# Fitting a nanobody to a DUF1330 protein

How does a binder cover greasy side chains when charged ones lie all around them? That was the problem posed by this site on a DUF1330 domain-containing protein from Halioxenophilus aromaticivorans. Burying hydrocarbon is generally favorable, but burying a charge means finding it a partner to replace the water it loses.

The target sequence: MLHDLQKTQEMNNMTAYIIFTRENSIQDEKAMDQYSTMTRQAPKDPNLKPLVIYGDVRSLEGSTPDGVIILQFPDREKAESWYFSEDYQKAIPWRKKAADYRAFIVDGLG

The starting nanobody: DVQLQASGGGSVQAGGSLRLSCVASQNFSDFYWVGWYRQVPGSQRERVALISYDNIEYAGSVEGRFTISRDNAKNSIYLQMNNLKPEDSAVYYCRARDYRNYWGQGTQVTVSS

Folding the sequences together gives this model.
Amino acid sequence: MLHDLQKTQEMNNMTAYIIFTRENSIQDEKAMDQYSTMTRQAPKDPNLKPLVIYGDVRSLEGSTPDGVIILQFPDREKAESWYFSEDYQKAIPWRKKAADYRAFIVDGLG
Amino acid sequence: DVQLQASGGGSVQAGGSLRLSCVASQNFSDFYWVGWYRQVPGSQRERVALISYDNIEYAGSVEGRFTISRDNAKNSIYLQMNNLKPEDSAVYYCRARDYRNYWGQGTQVTVSS
Repeated sequence: MLHDLQKTQEMNNMTAYIIFTRENSIQDEKAMDQYSTMTRQAPKDPNLKPLVIYGDVRSLEGSTPDGVIILQFPDREKAESWYFSEDYQKAIPWRKKAADYRAFIVDGLG
Repeated sequence: DVQLQASGGGSVQAGGSLRLSCVASQNFSDFYWVGWYRQVPGSQRERVALISYDNIEYAGSVEGRFTISRDNAKNSIYLQMNNLKPEDSAVYYCRARDYRNYWGQGTQVTVSS
């Protein structure tokens, strides 16, 4: 039992990332302002480490995303906890009104 | 509307120092990151220094000689440039980023040998 708990905890320590790509230009700037304000004012998640926040993009192939955000978390459960948190979920409708994003979680190598 | 005003450029001998300032029309803490860029005629703007929260990054060519800082009370960022070299001659621009880009007007730095 103790060995099984340690094994489960070790598998949950795999780093995870949430990646957002803004696919097109902003369609509703007032909605984007609201989204940005809500996320700035939300309680800081101690597990969230921003790695990229709208850095300059150089496309190598295909269309260029209008913006890229990469957030690092200790594991997938922590990433999901932030994304599905009440504060972030309240902001999502404004983000979707503002622009077309893709958002996904990807497991890292540790 | 966000406005950035850069100042502090000028002429200096190699080995000298200059301090650039950039004042914003709103609080710099409202941006995801802020920084300094420079441009030599005929080239693209290149990143010199950047602040993101408490993380500071420098271009390799200026590390150890330049220091970026932020004073939220004065709504300003600074670039302290020490041990200046002729290759540091450029127009310097401040930049701020939220979901949009904001650029200041350029300020000329000229370093003579």

Residues are numbered sequentially along each chain, without an antibody numbering scheme. The target offered Ile26, Met32, Pro50, Ile53 and Tyr54 for packing, among the acidic Glu29, Asp33 and Asp56 and the basic Arg22. Every structure and outcome here was computed, and none was confirmed by experiment. Each variant was made from the running best and compared with it.

## 1. R95Y/D98R

We began in the binder's CDR3, where Arg95 formed a salt bridge with target Asp56 and Asp98 only grazed target Tyr54. The R95Y/D98R variant showed far poorer predicted binding.

Arg98 gained a salt bridge and hydrogen bonds at target Asp33 and Thr37, but Tyr95 found no steady partner. The pose shifted, costing contacts with target Pro50, Ile53 and Tyr54. The new salt bridge apparently could not repay those losses, though either substitution might have caused the shift.

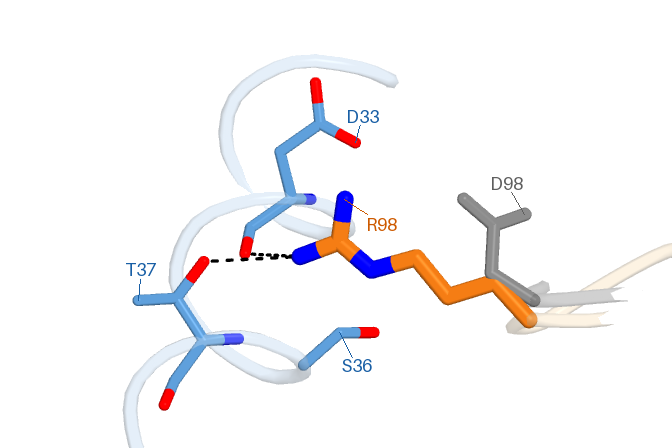
D98R beside target Asp33, Ser36 and Thr37, with the old side chain gray, the new one orange and target residues blue. Dashes in these pictures mark polar contacts in a single prediction; the text follows the consensus of the predictions, so the two can differ.

## 2. Y32E/Y53F

The binder's Tyr32, in CDR1, lay against target Ile53 and Tyr54, and its Tyr53, in CDR2, against target Pro50 and Ile53. In this binder, Y32E/Y53F reduced predicted binding.

Phe53 kept the old contacts, while Glu32 held Ile53 but lost Tyr54. A carboxylate on a greasy surface was the natural suspect, although this pair alone could not establish that.

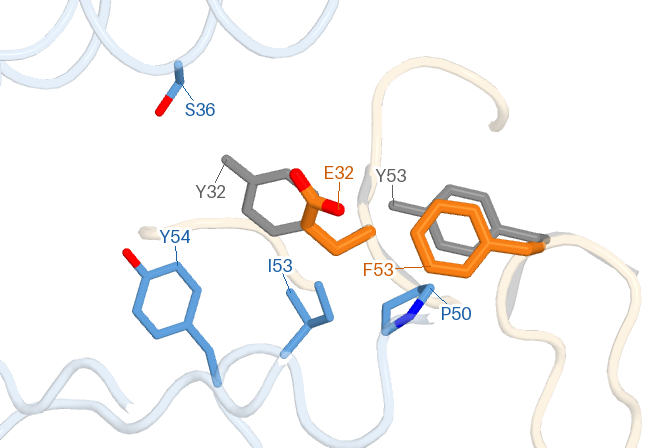
Y32E/Y53F with target Ser36, Pro50, Ile53 and Tyr54.

## 3. F28L

Phe28, in the binder's CDR1, had no steady contact with the target. The F28L mutant was expected to bind about as well as the running best.

Leu28 made no steady contact either. Exchanging hydrophobic side chains away from the interface presumably mattered little, and Phe28 stayed.

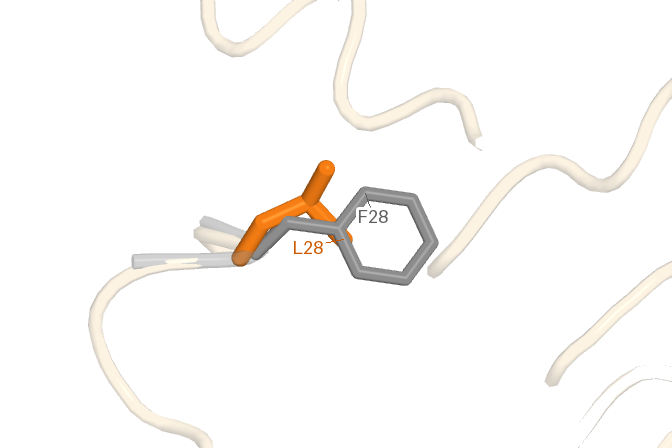
F28L, with no target residue close enough to be drawn.

## 4. R97Q

The binder's Arg97, in CDR3, rested on target Tyr54 and hydrogen-bonded to its backbone, while sitting near the like charge of target Arg22. If tested, R97Q should come out far behind the running best, according to the prediction.

No reliable pose emerged, so there were no new contacts to inspect. Arginine's long chain and flat guanidinium group may have been worth more against Tyr54 than any repulsion cost.

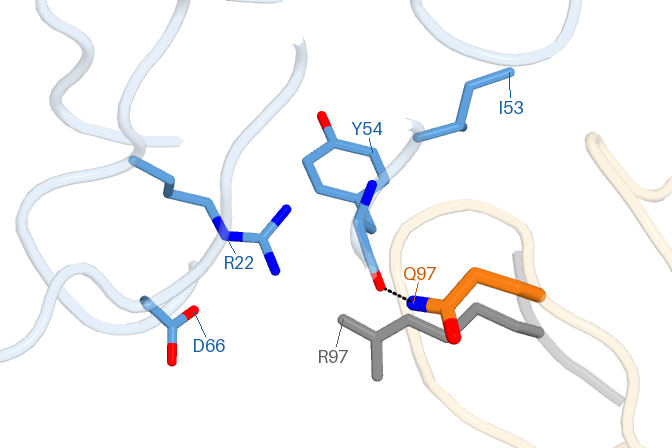
R97Q among target Arg22, Ile53, Tyr54 and Asp66.

## 5. Y32W

Here the binder's Tyr32, the ring against target Ile53 and Tyr54, was enlarged. After Y32W, the binder was predicted to bind more loosely.

Trp32 touched the same residues, so the contacts did not explain the loss. Perhaps the bulkier indole fitted less comfortably.

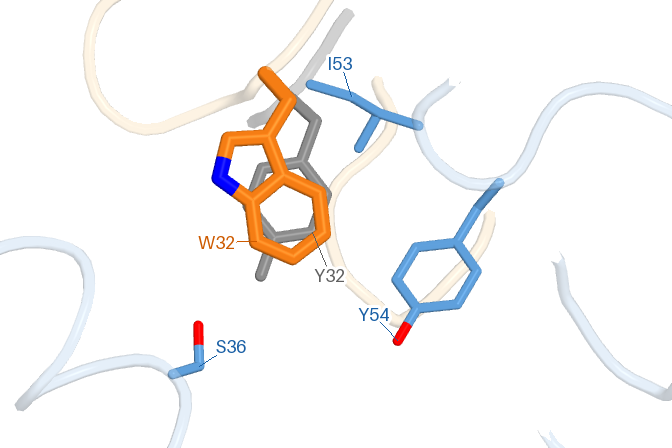
Y32W next to target Ser36, Ile53 and Tyr54.

## 6. D98S/Y99P

In the binder's CDR3, Asp98 skimmed target Tyr54. Tyr99 packed against target Ile26, Met32, Asp33 and Tyr54, with hydrogen bonds to Asp33 and, through its backbone, to Arg22. Owing to D98S/Y99P, the modelled complex strengthened, and this became the running best.

Ser98 still only skimmed Tyr54. Pro99 kept the backbone bond and nestled against Met32, Ser36 and Tyr54, giving up Ile26 and Asp33. Elsewhere, the binder's framework Tyr37 gained a hydrogen bond to target Asp56 and its Arg100 packed against target Glu29, while its Tyr53 eased off target Ile53.

Proline may have stiffened the loop in a useful shape, and serine removed a negative charge near an acidic surface. Neither could be credited alone.

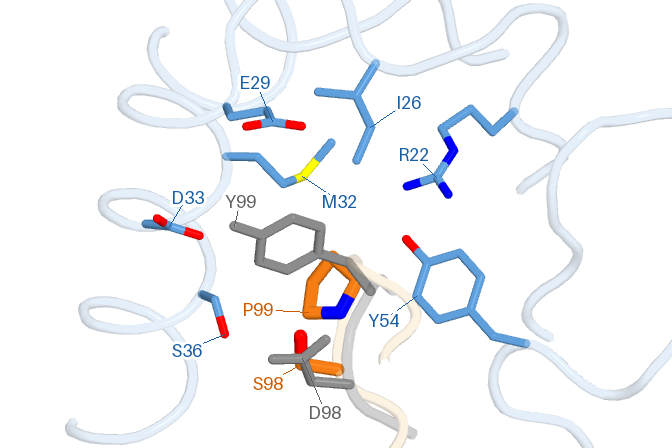
D98S/Y99P facing target Arg22, Ile26, Glu29, Met32, Asp33, Ser36 and Tyr54.

## 7. Y53A

The binder's Tyr53 now only brushed target Ile53. The Y53A variant showed much poorer predicted binding.

Ala53 had no steady target contact. Such a light touch hardly accounted for so large a loss, so the ring may also have supported the binder's own surface or helped it settle onto the target.

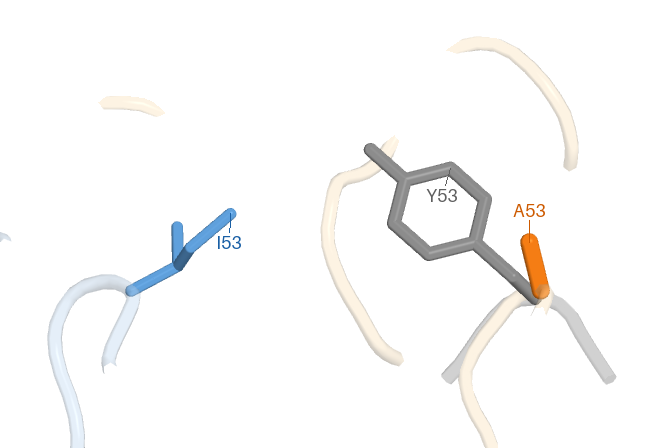
Y53A opposite target Ile53.

## 8. R95K/P99S

The binder's Arg95 paired with target Asp56, while Pro99 sat against target Met32, Ser36 and Tyr54 and bonded to Arg22 through its backbone. In this binder, R95K/P99S reduced computed binding.

Lys95 kept the salt bridge. Ser99 kept the backbone bond but packed only against Met32, and the binder's Arg100 lost a salt bridge to target Asp33. A more flexible loop would fit that picture, though lysine may have contributed too.

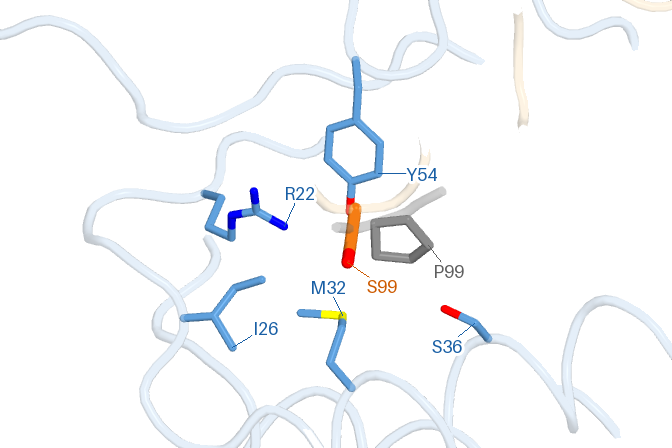
P99S with target Arg22, Ile26, Met32, Ser36 and Tyr54.

## 9. R95K/S98Y

Again the binder's Arg95, the partner of target Asp56, became lysine, this time alongside a change at Ser98, on the fringe of target Tyr54. The R95K/S98Y mutant was expected to bind far less avidly than the running best.

It could not be placed on the target with confidence. Since Lys95 had allowed a pose in the previous variant, crowding by Tyr98 was a plausible cause, but an unproven one.

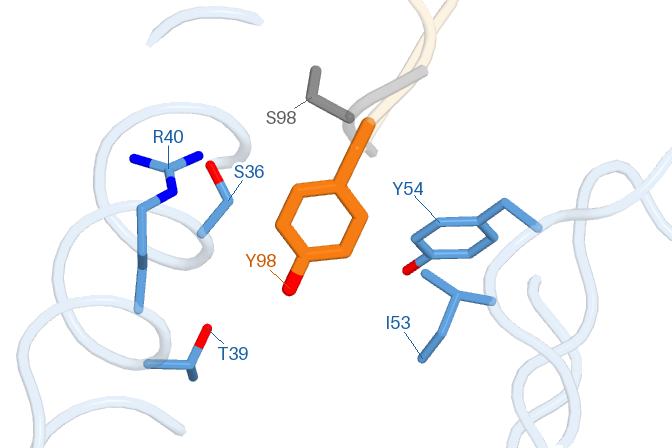
S98Y near target Ser36, Thr39, Arg40, Ile53 and Tyr54.

## 10. Y53R

Next, the binder's Tyr53, in light contact with target Ile53, took on a positive charge. If tested, Y53R would be expected to trail the running best by a wide margin.

The prediction settled on no convincing pose. With both alanine and arginine faring badly, length alone seemed insufficient here, and a flat, uncharged ring looked important.

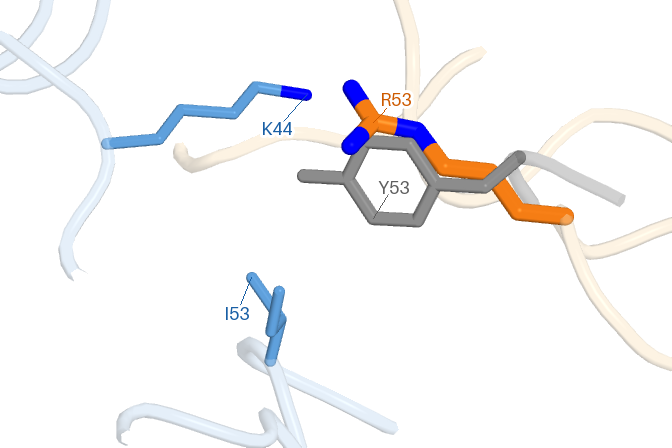
Y53R beside target Lys44 and Ile53.

## 11. Y32R

The same exchange was made at the binder's Tyr32, which covered target Ile53 and Tyr54. After Y32R, the binder was predicted to bind much more loosely.

Here too the pose was uncertain. A flexible, charged side chain was probably a poor substitute for a ring on this largely nonpolar patch.

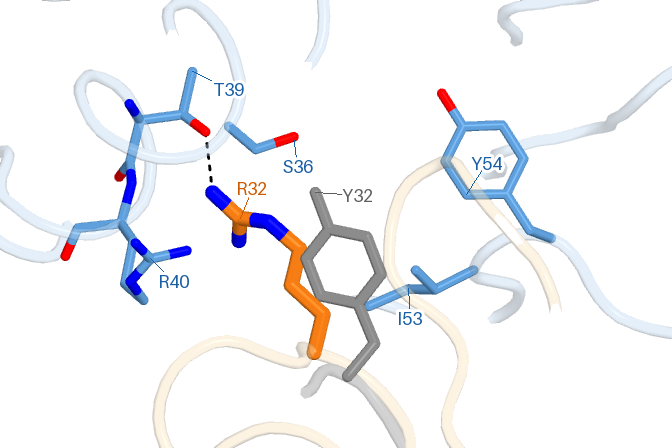
Y32R among target Ser36, Thr39, Arg40, Ile53 and Tyr54.

## 12. Y32L

The binder's Tyr32, still on target Ile53 and Tyr54, was then made aliphatic. Owing to Y32L, the modelled complex weakened.

Leu32 reached both residues, just as tryptophan had. Being hydrophobic was evidently not enough, which suggested that tyrosine's particular size and shape, or possibly its hydroxyl, suited the spot.

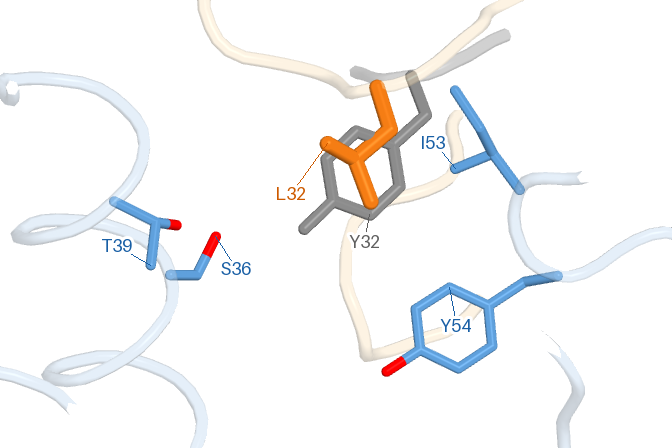
Y32L with target Ser36, Thr39, Ile53 and Tyr54.

## 13. S29D/N55T

Neither Ser29 in the binder's CDR1 nor Asn55 in its CDR2 touched the target steadily. The S29D/N55T variant showed essentially unchanged predicted binding.

Asp29 just reached target Arg40, and Thr55 remained out of contact. A glancing encounter between opposite charges, probably exposed to water, seemed to offer little. Neither substitution was carried forward.

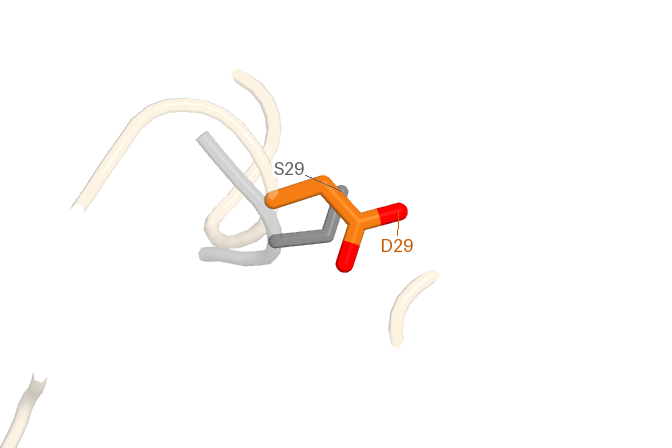
S29D, shown without any target residue near enough to draw.

## 14. R97Q/P99Y

The binder's Arg97 lay on target Tyr54 and bonded to its backbone, and Pro99 contacted target Arg22, Met32, Ser36 and Tyr54. In this binder, R97Q/P99Y reduced predicted binding.

Gln97 still packed on Tyr54 but lacked the hydrogen bond. Tyr99 recovered target Ile26 and Asp33, while the binder's Tyr32 and Tyr53 picked up target Ser36 and Lys44, respectively. However, binder Tyr37 lost its bond to Asp56, and Arg100 lost its packing on Glu29 and its salt bridge to Asp33. The new contacts apparently did not offset these losses, and the blame could not be divided between the substitutions.

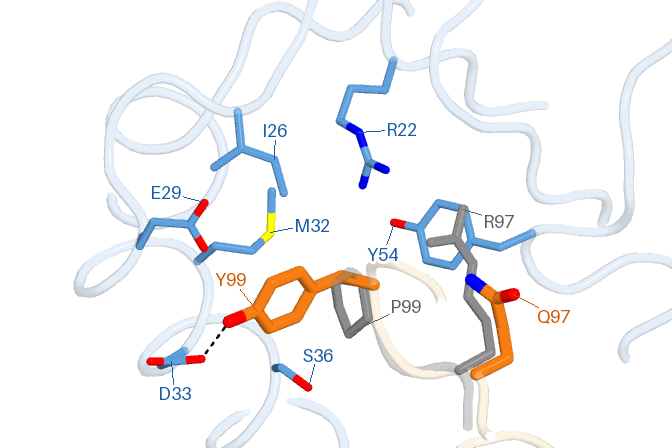
R97Q/P99Y facing target Arg22, Ile26, Glu29, Met32, Asp33, Ser36 and Tyr54.

## 15. R97H

This time the binder's Arg97, held against target Tyr54 and close to target Arg22, became histidine. The R97H mutant was predicted to bind the target far less avidly than the running best.

No dependable pose was found. Like glutamine, histidine is shorter than arginine and mostly neutral, so reach, charge or both may have been missing.

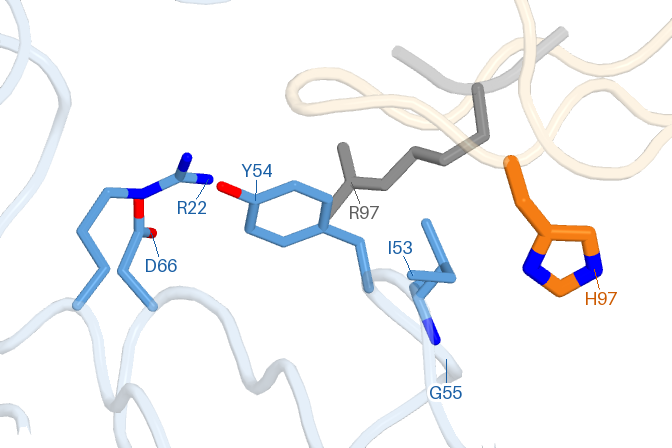
R97H near target Arg22, Ile53, Tyr54, Gly55 and Asp66.

## 16. N101D

Asn101, in the binder's CDR3, made no steady contact with the target. If tested, N101D should come out ahead of the running best, by the prediction, and so it took over that role.

Asp101 had no steady target contact either, leaving the gain unexplained by the interface. The carboxylate might have steadied the arginine-rich loop from within, but that was conjecture.

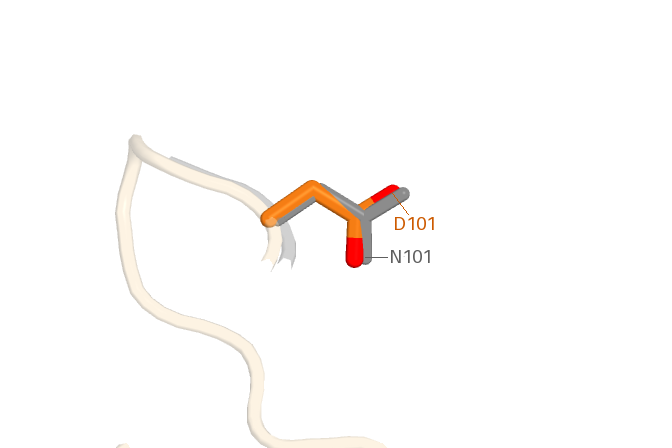
N101D, with no target residue within drawing range.

## 17. Y53F

In this running best, the binder's Tyr53 again rested on target Pro50 and Ile53. After Y53F, the binder was expected to bind much as before.

Phe53 preserved both contacts, suggesting that the ring mattered and the hydroxyl did not. This also pointed to Y32E as the likelier culprit in variant 2, although the background differed. Tyr53 was retained.

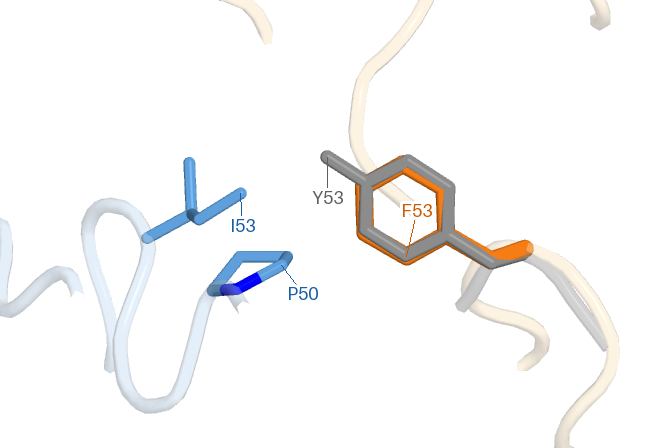
Y53F against target Pro50 and Ile53.

## 18. R97V/R100Y

The binder's Arg97 packed on target Tyr54 near Arg22. Its CDR3 neighbor Arg100 lay against target Ile26 and Glu29 and formed salt bridges with Glu29 and Asp33. Owing to R97V/R100Y, the modelled complex weakened greatly.

Val97 only grazed target Ile53 and Tyr54. Tyr100 packed against Ile26, Glu29 and Met32 but could form no salt bridges. Binder Tyr37 also lost Asp56, and Pro99 lost Tyr54. Nonpolar contact seemed a poor trade for reach and charge pairing, though the share of each substitution was unknown.

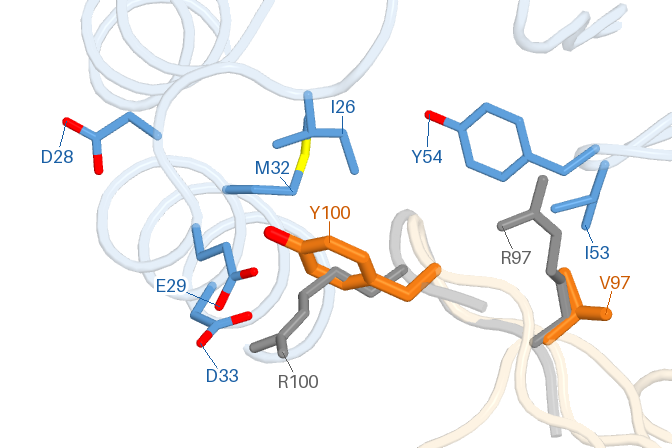
R97V/R100Y with target Ile26, Asp28, Glu29, Met32, Asp33, Ile53 and Tyr54.

## What this target asks of a binder

The best design overall carried D98S/Y99P/N101D. It was predicted to bind better than the start, with moderate confidence in the modelled interface.

Its sequence: DVQLQASGGGSVQAGGSLRLSCVASQNFSDFYWVGWYRQVPGSQRERVALISYDNIEYAGSVEGRFTISRDNAKNSIYLQMNNLKPEDSAVYYCRARSPRDYWGQGTQVTVSS

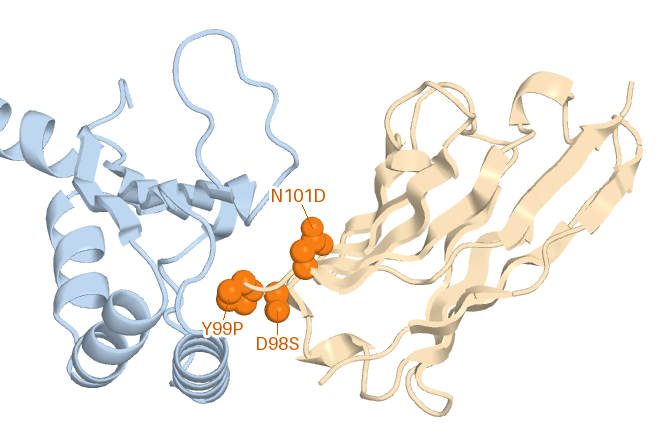
The whole final complex, with the target pale blue, the binder pale orange and the side chains that differ from the start as orange spheres.

The predictions favored aromatic rings over the target's Pro50, Ile53 and Tyr54. Binder position 32 did best with tyrosine, and position 53 accepted tyrosine or phenylalanine. Binder Trp33 hydrogen-bonded to the backbone of target Ile53, but was never varied.

In CDR3, they favored Arg97 against target Tyr54, despite the nearby Arg22. The target's acids were met by Arg95 and framework Tyr37 at Asp56, and by Arg100 at Glu29 and Asp33, although those arginines were changed only in pairs with other positions and Tyr37 not at all. The loop did best with Ser98 and Pro99 together, the proline backbone bonded to target Arg22, and with Asp101 outside the direct interface. The substitutions tried at binder positions 28, 29 and 55 made little difference.

On this computed evidence, a designer should avoid charged side chains at binder positions 32 and 53, losing the ring at either, shortening Arg97 and, more tentatively, adding bulk at 98 or giving up the salt bridges to the target's acids.